Biochemist: The target is a lipocalin-like domain-containing protein from Cyclobacteriaceae, and the binder is a nanobody, numbered sequentially along its chain.

Target: MNRLPLFILILGLFSCNLDGNETSPSTNISVAELTEDLVQNSGLRVVQFIEDGVDETSDYTGFIFNFSTDGRVTATRNDQVVSGTYRVFRDDGETELAMIFPANSVLNEFTDDWYFRGKTNNRITFEDDDPDDDLDRIVFEY

Starting nanobody: EVQLVESGGGLVQAGGSLRLSCVASGIISSDSFLAWYRQPPGNERDWVATIDDGRTNYADSVKGRFTVSRDNAKNTLYLQMNSLEPEDTATYYCWDLKRKIWGQGTLVTVSS

Computed backbone of the complex, before any changes:
């Protein structure tokens, strides 16, 4: 009996540690889970903001975002307060964060439908839904 | 297919009141995220109020004067506008954010 194939097959089969949930950017997050992540964490900071492939993060450094269960979102930097509204929902198999801020506010660029792309222990990544344009991204950190 | 039709605009003196209506044709479900926007002459459309599953939010410039409400039985969104000011002069639009559809607008003119 040849013993080489047995232990090689066992090792090969256990390499079916298939790509885990962690390596697949998941749009499977529920509305309830994403909403909880936004609402329960005190103060979300913008650590990346990209618009049309241009890194504009420095324009928003220092803003602290707070999401409330009543559908209000506020962003505060020093004594500047910008108030808007938000909704988390599912559409076409994706979970989205819609935010609306006043058009004359510094946060007008955040007014959009933002698609969930993944999270870590302390970061949440969103991108907009226009795949044929340059990258638009928000990364919140908490 | 959903269409939104605004009505109730007109000429009103400062301090007066108007109620705008937005009637939806087709199905408006509880998952709709509905908003009022307005476009002052020579300016871009700007957010006024939202209603989402009974939760209401307002732009600071109208808070306390305007009230958004919804009658699902009539497929109608309302905007009650009180204590109107000349700066409230605009075309008012209804917006369904989820379906990304606009109404055609209704003109409100507030005179001194």
């Amino acid at each position: 009996m040849n013993r080489l194939p047995l232990f090689i097959l066992i090792l090969g089969l256990f390499s079916c540690n298939l790509d885990g949930n962690e390596t697949s950017p998941s749009t499977n997050i529920s509305v309830a889970e994403l909403t909880e992540d936004l609402v329960q964490n005190s103060g979300l900071r913008v650590v990346q903001f990209i618009e049309d492939g241009v890194d504009e993060t420095s324009d928003y450094t220092g803003f602290i975002f707070n999401f409330s269960t009543d559908g209000r979102v506020t962003a505060t930097r020093n004594d500047q307060v910008v108030s808007g509204t938000y909704r988390v929902f599912r559409d076409d198999g994706e979970t989205e964060l819609a935010m609306i801020f006043p058009a004359n506010s510094v946060l007008n660029e955040f007014t959009d439908d933002w698609y969930f792309r993944g999270k870590t222990n302390n970061r949440i990544t969103f991108e907009d839904d226009d795949p044929d344009d340059d990258l638009d991204r928000i990364v919140f950190e908490y | 297919e959903v269409q939104l039709v605004e009505s109730g605009g007109g000429l009103v003196q400062a301090g007066g009141s108007l109620r705008l209506s937005c009637v939806a044709s087709g199905i408006i479900s509880s998952d709709s995220f509905l908003a009022w926007y307005r476009q002052p002459p020579g300016n871009e459309r700007d957010w006024v109020a939202t209603i989402d599953d009974g939760r209401t939010n307002y732009a600071d410039s109208v808070k306390g004067r305007f009230t958004v409400s919804r009658d699902n039985a009539k497929n109608t969104l309302y905007l009650q506008m009180n204590s109107l000011e000349p700066e409230d002069t605009a075309t008012y639009y209804c917006w369904d954010l989820k379906r990304k559809i606009w109404g055609q607008g209704t003109l409100v003119t507030v005179s001194s």

How does it sit?

Structural biologist: Every structure and binding effect here is computed, not measured. The nanobody lies across the target's beta strands and neighboring loops. Its Phe33, Trp47 and Leu97 cover a patch around target Ile100, while CDR2 hydrogen-bonds to target Thr85 and the backbone of the Thr69–Asp70 loop. Salt bridges join binder Asp52 to target Arg87 and binder Lys100 to target Asp113.

Biochemist: Binder Arg55 hydrogen-bonds to the target's Thr69 backbone and rests against Asp70. What does R55E do?

Structural biologist: It is predicted to destabilize the complex severely, leaving no reliable binding mode. Glutamate probably loses the hydrogen bond and brings negative charge up to target Asp70.

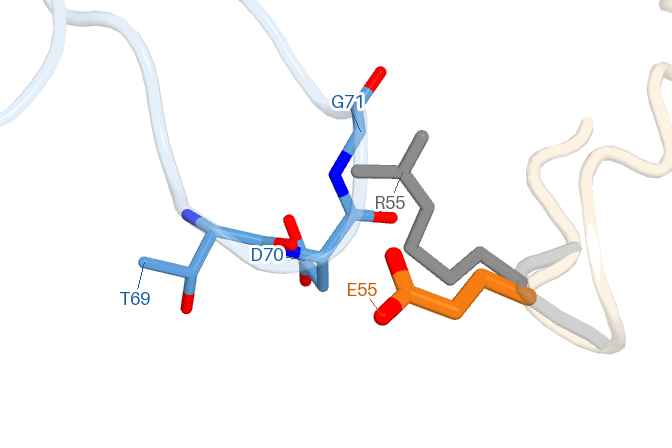
R55E laid onto the parent's pose near target Thr69, Asp70 and Gly71, with the old side chain gray, the new one orange and target residues blue. These views use one predicted model apiece and draw its polar contacts as dashes; some don't hold up in repeat predictions, and the text doesn't count them.

Biochemist: And S30Y, in CDR1, where the serine only grazes target Arg87?

Structural biologist: This mutant is expected to be a weaker binder. Its placement is uncertain, and the serine's slight contact doesn't explain the loss.

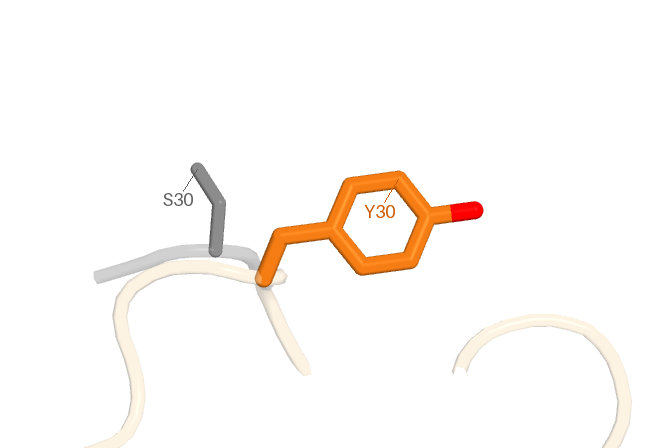
S30Y laid onto the parent's pose, with no target residue close enough to draw.

Biochemist: What about S32Y+F33T? Ser32 brushes target Arg87, and Phe33 lies against target Tyr86, Arg87 and Ile100.

Structural biologist: The pair is predicted to be highly damaging, with no dependable pose. Threonine likely cannot cover the surface the ring did, though the added tyrosine may contribute.

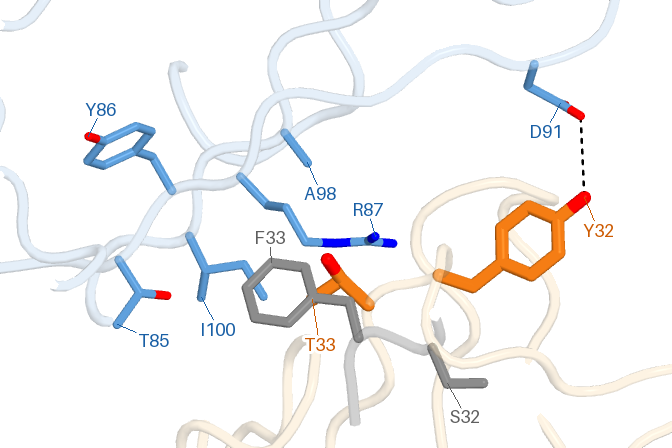
S32Y+F33T with target Tyr86, Arg87 and Ile100.

Biochemist: In CDR3, Lys98 just skims target Phe89, Arg90 and Asp91. How does K98L fare?

Structural biologist: It is predicted to boost binding and becomes the parent. Leucine settles against target Phe89, and that nonpolar contact seems to outweigh a lost hydrogen bond between binder Thr50 and target Thr85.

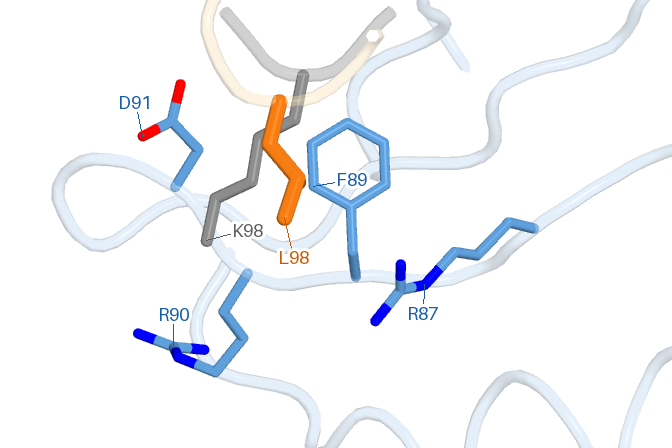
K98L with target Phe89, Arg90 and Asp91.

Biochemist: Next door, Leu97 now touches target Phe89 and Ala98. What happens with L97N?

Structural biologist: Predicted binding diminishes sharply, and the model cannot place the nanobody with confidence. In this parent, asparagine may give up nonpolar contact without reaching a polar partner.

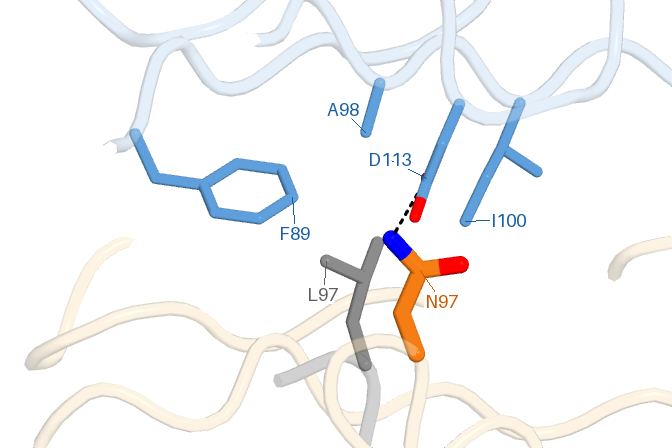
L97N with target Phe89, Ala98, Ile100 and Asp113.

Biochemist: Take S32E+D52A+N57H. Ser32 is at the fringe, Asp52 pairs with target Arg87, and Asn57 hydrogen-bonds to target Thr85 and the Asp70 backbone.

Structural biologist: That is expected to be a much weaker binder, without a trustworthy pose. Alanine cannot keep the salt bridge and histidine may not fit asparagine's hydrogen bonds, but their effects can't be separated.

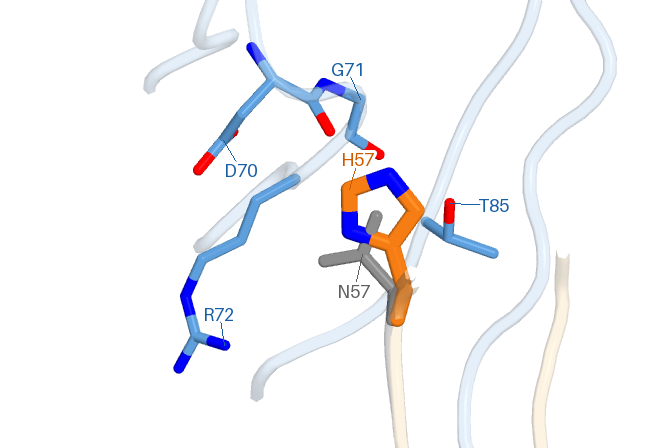
N57H laid onto the parent's pose near target Asp70, Arg72 and Thr85.

Biochemist: N57Y+L97F+K100T changes that same asparagine, the leucine by target Phe89, and the lysine paired with target Asp113. What follows?

Structural biologist: The complex is predicted to be greatly destabilized, and no clear arrangement emerges. The new rings may crowd the interface, while threonine has no charge to offer the aspartate.

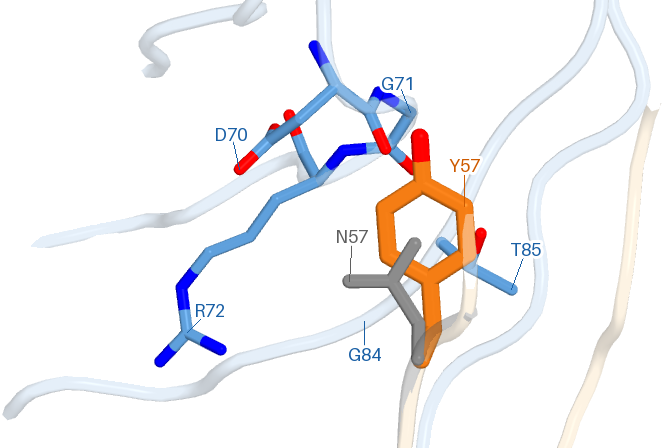
N57Y laid onto the parent's pose near target Asp70, Arg72 and Thr85.

Biochemist: And smaller residues, N57G+L98V, where Asn57 links target Asp70 and Thr85 and Leu98 meets target Phe89?

Structural biologist: These are predicted to be very damaging, and the pose is unresolved. Glycine has no side chain to hydrogen-bond with, and valine may fall short of the ring.

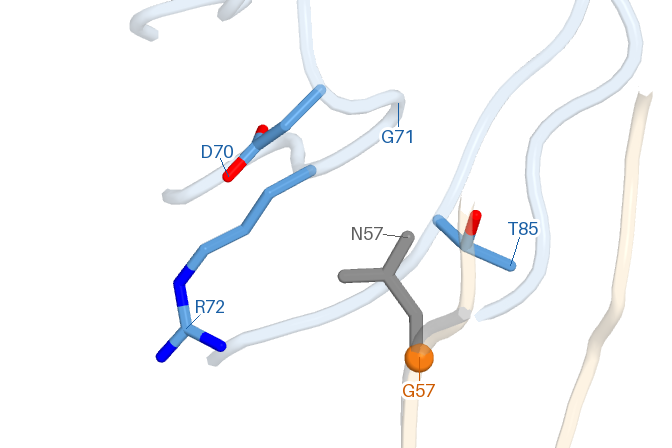
N57G laid onto the parent's pose near target Asp70, Arg72 and Thr85.

Biochemist: How about D31N+L97Q? Asp31 hydrogen-bonds through its backbone to target Arg87, and Leu97 contacts target Phe89 and Ala98.

Structural biologist: Together they are predicted to stabilize the complex, giving a new parent. Asn31 keeps the backbone bond, Gln97 still touches target Phe89 while hydrogen-bonding to Asp113, and binder Thr50 regains its bond to target Thr85. Glutamine's extra length may supply the reach asparagine lacked, though removing a charge at 31 could also help this acidic target.

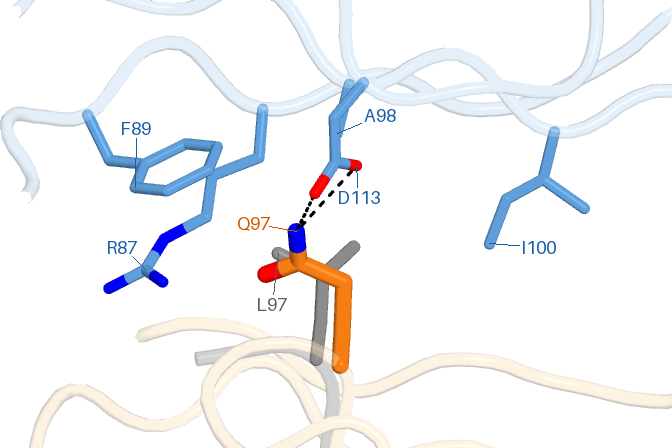
L97Q with target Phe89, Ala98 and Asp113.

Biochemist: Then D52W+Q97L, replacing the partners of target Arg87 and Asp113?

Structural biologist: Binding is predicted to diminish greatly, with no convincing pose. Both polar links are given up. Leucine served at 97 in earlier parents, so I suspect the bulky tryptophan, but it isn't tested alone.

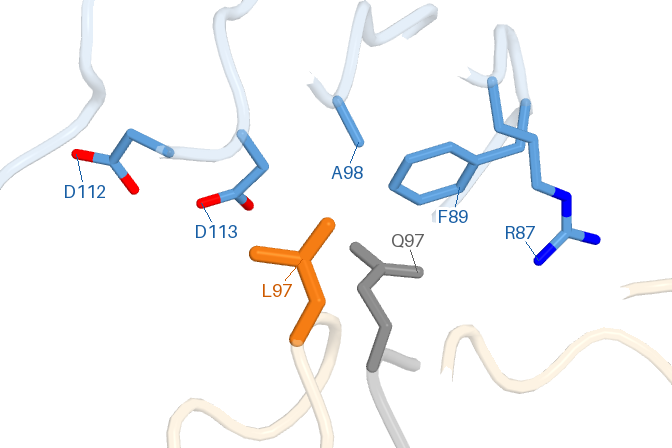
Q97L with target Phe89, Asp112 and Asp113.

Biochemist: Leu98 still leans on target Phe89. What does L98R do?

Structural biologist: Expect a weaker binder, going by the prediction. Arginine forms a salt bridge with target Asp91 but comes close to target Arg87, and binder Thr50 loses its hydrogen bond. In this pose, repulsion and the lost Phe89 contact probably outweigh the gain.

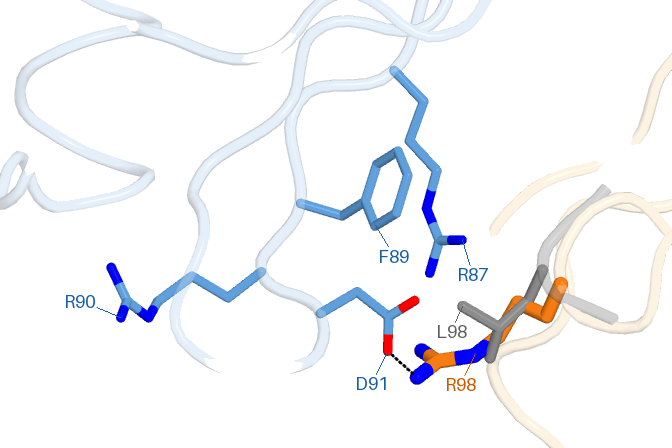
L98R with target Arg87, Phe89 and Asp91.

Biochemist: Consider T50I+N57D+L98I. Thr50 and Asn57 both hydrogen-bond to target Thr85, and Leu98 sits by target Phe89.

Structural biologist: The combination is predicted to destabilize the complex badly, leaving its geometry uncertain. Isoleucine at 50 lacks the hydroxyl, and aspartate at 57 cannot donate a side-chain hydrogen bond and lies near target Asp70. Either could matter.

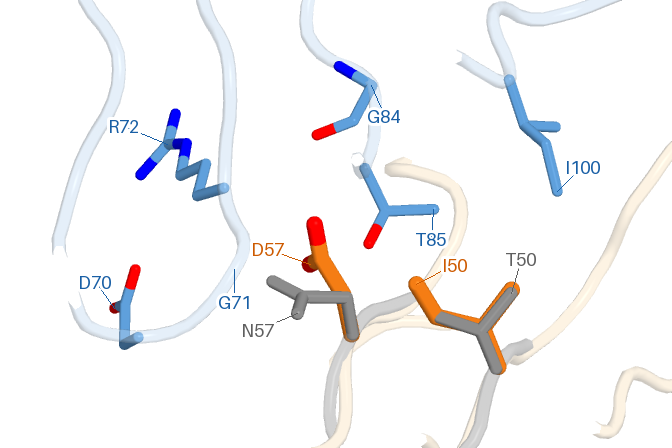
T50I+N57D laid onto the parent's pose near target Asp70, Arg72 and Thr85.

Biochemist: S32P+T50R+N57E alters those same partners of target Thr85, plus the serine near target Arg87. What is the outcome?

Structural biologist: It is predicted to be severely damaging, with no settled binding mode. Long, charged side chains may not fit around target Thr85, and proline could distort CDR1.

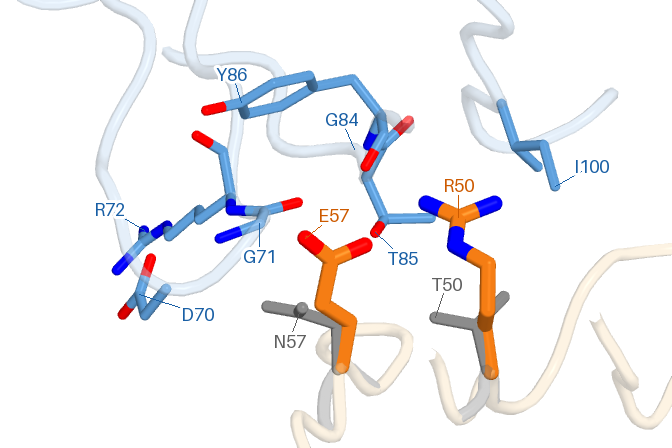
T50R+N57E laid onto the parent's pose near target Asp70, Arg72 and Thr85.

Biochemist: And S32Q+D52L+N57S, where Ser32 and Asp52 face target Arg87 and Asn57 bridges target Asp70 and Thr85?

Structural biologist: A far weaker binder is expected, and it can't be positioned reliably. The salt bridge goes, and serine may be too short for asparagine's role. Every mutant at 57 so far fares badly in the predictions, but each carries other mutations.

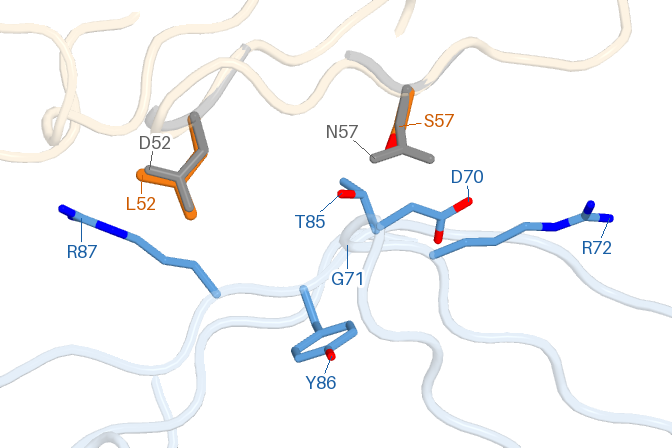
D52L+N57S laid onto the parent's pose near target Asp70, Thr85 and Arg87.

Biochemist: F33Y adds a hydroxyl to the ring that contacts target Thr85, Tyr86, Arg87 and Ile100. What does that do?

Structural biologist: It is predicted to diminish binding drastically, and the pose becomes doubtful. The ring probably sits too snugly for an extra polar group.

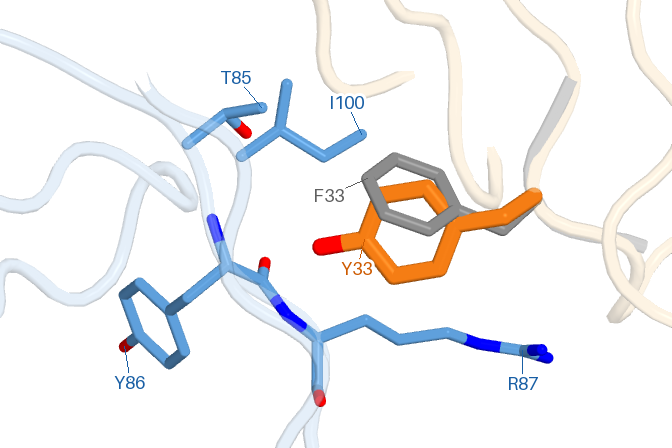
F33Y with target Thr85, Tyr86, Arg87 and Ile100.

Biochemist: What of D52F+Q97N+L98R? Asp52 pairs with target Arg87, Gln97 bonds to target Asp113, and both Gln97 and Leu98 touch target Phe89.

Structural biologist: It is predicted to be highly advantageous and becomes the parent. The nanobody shifts. Phe52 lies against target Arg87 and Phe89. Asn97 hydrogen-bonds to target Asp113 and the backbone of Met99 and Asp112. Arg98 forms salt bridges with target Asp91, Glu96 and Asp113 and a hydrogen bond with Tyr115. Binder Asn31 leaves target Arg87 for Phe89 and Asp91, while binder Glu44 and Asp46 lose their contacts with target Ala103.

Asn97 and Arg98 were each predicted to be damaging when introduced alone into earlier parents. The shift likely gives them suitable partners, with Phe52 now covering target Phe89, but no single mutation can take the credit.

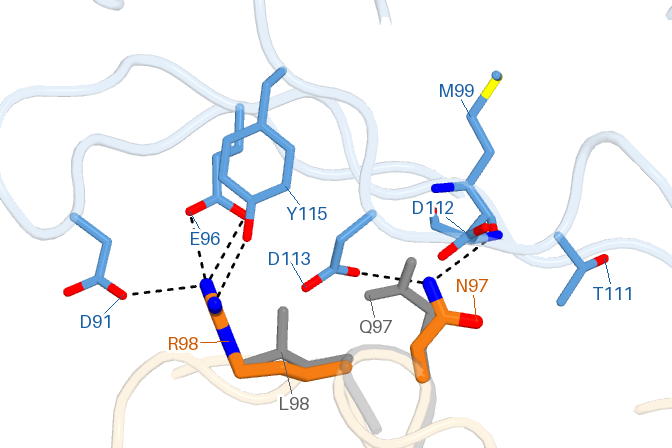
Q97N+L98R, with the old binder laid onto the new pose, near target Asp91, Glu96, Met99, Asp112, Asp113 and Tyr115.

Biochemist: From there, N31F+F33V? Asn31 hydrogen-bonds to target Asp91, and Phe33 spans the target from Thr85 and Arg87 to Ala98 and Ile100.

Structural biologist: They are predicted to destabilize the complex heavily, with no credible pose. Phenylalanine cannot keep the bond to target Asp91, and valine probably leaves a gap where the ring was.

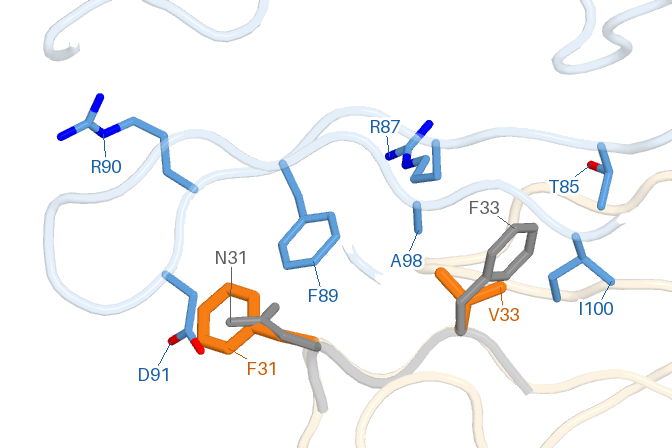
N31F+F33V with target Arg87, Phe89, Asp91 and Ile100.

Biochemist: And N97V, where the asparagine bonds to target Asp113 and the Met99 and Asp112 backbone?

Structural biologist: That mutant is expected to be a much weaker binder, again with uncertain placement. Valine is similar in size but has no polar side-chain atoms, which the shifted pose appears to need.

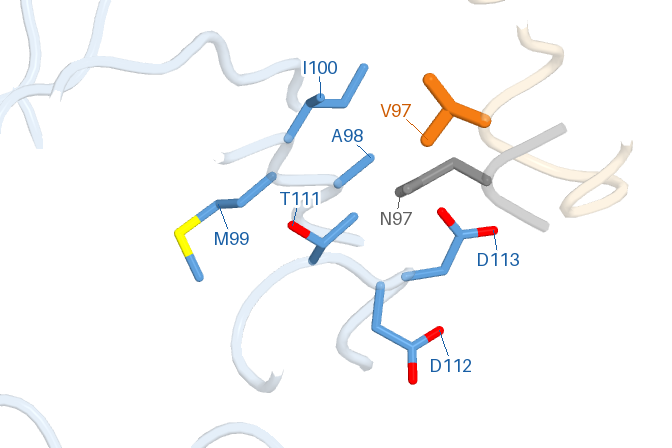
N97V with target Met99, Asp112 and Asp113.

Biochemist: Which design comes out best overall?

Structural biologist: The one carrying D31N+D52F+L97N+K98R relative to the start. It is predicted to bind far better, with a confidently modelled interface.

Final nanobody: EVQLVESGGGLVQAGGSLRLSCVASGIISSNSFLAWYRQPPGNERDWVATIFDGRTNYADSVKGRFTVSRDNAKNTLYLQMNSLEPEDTATYYCWDNRRKIWGQGTLVTVSS

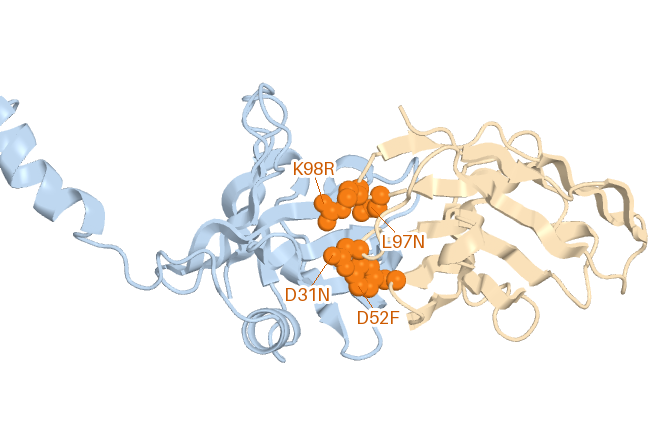
The whole final complex, with the target pale blue, the binder pale orange and side chains that differ from the start as orange spheres.

Biochemist: So what does this target want from a binder?

Structural biologist: The predictions favor a nonpolar center with well-matched polar groups around it. Binder Phe33, supported by Tyr37, Trp47 and Trp95, covers the region around target Ile100, and Phe52 covers target Arg87 and Phe89. The target's acidic edge suits hydrogen-bonding and positive side chains: asparagine at binder positions 31 and 97, arginine at 98 for target Asp91, Glu96 and Asp113, and lysine at 100 for target Asp112 and Asp128. Across the interface, they favor keeping binder Thr50 for target Thr85 and Asn57 for the target's Asp70 backbone, though that evidence comes from combined mutations.

They disfavor shrinking or hydroxylating the ring at 33, putting an acid at 55 beside target Asp70, and losing the amide at 97 in the final pose. The choices at 52, 97 and 98 are best treated as a set, since a side chain's predicted value depends on where the nanobody sits.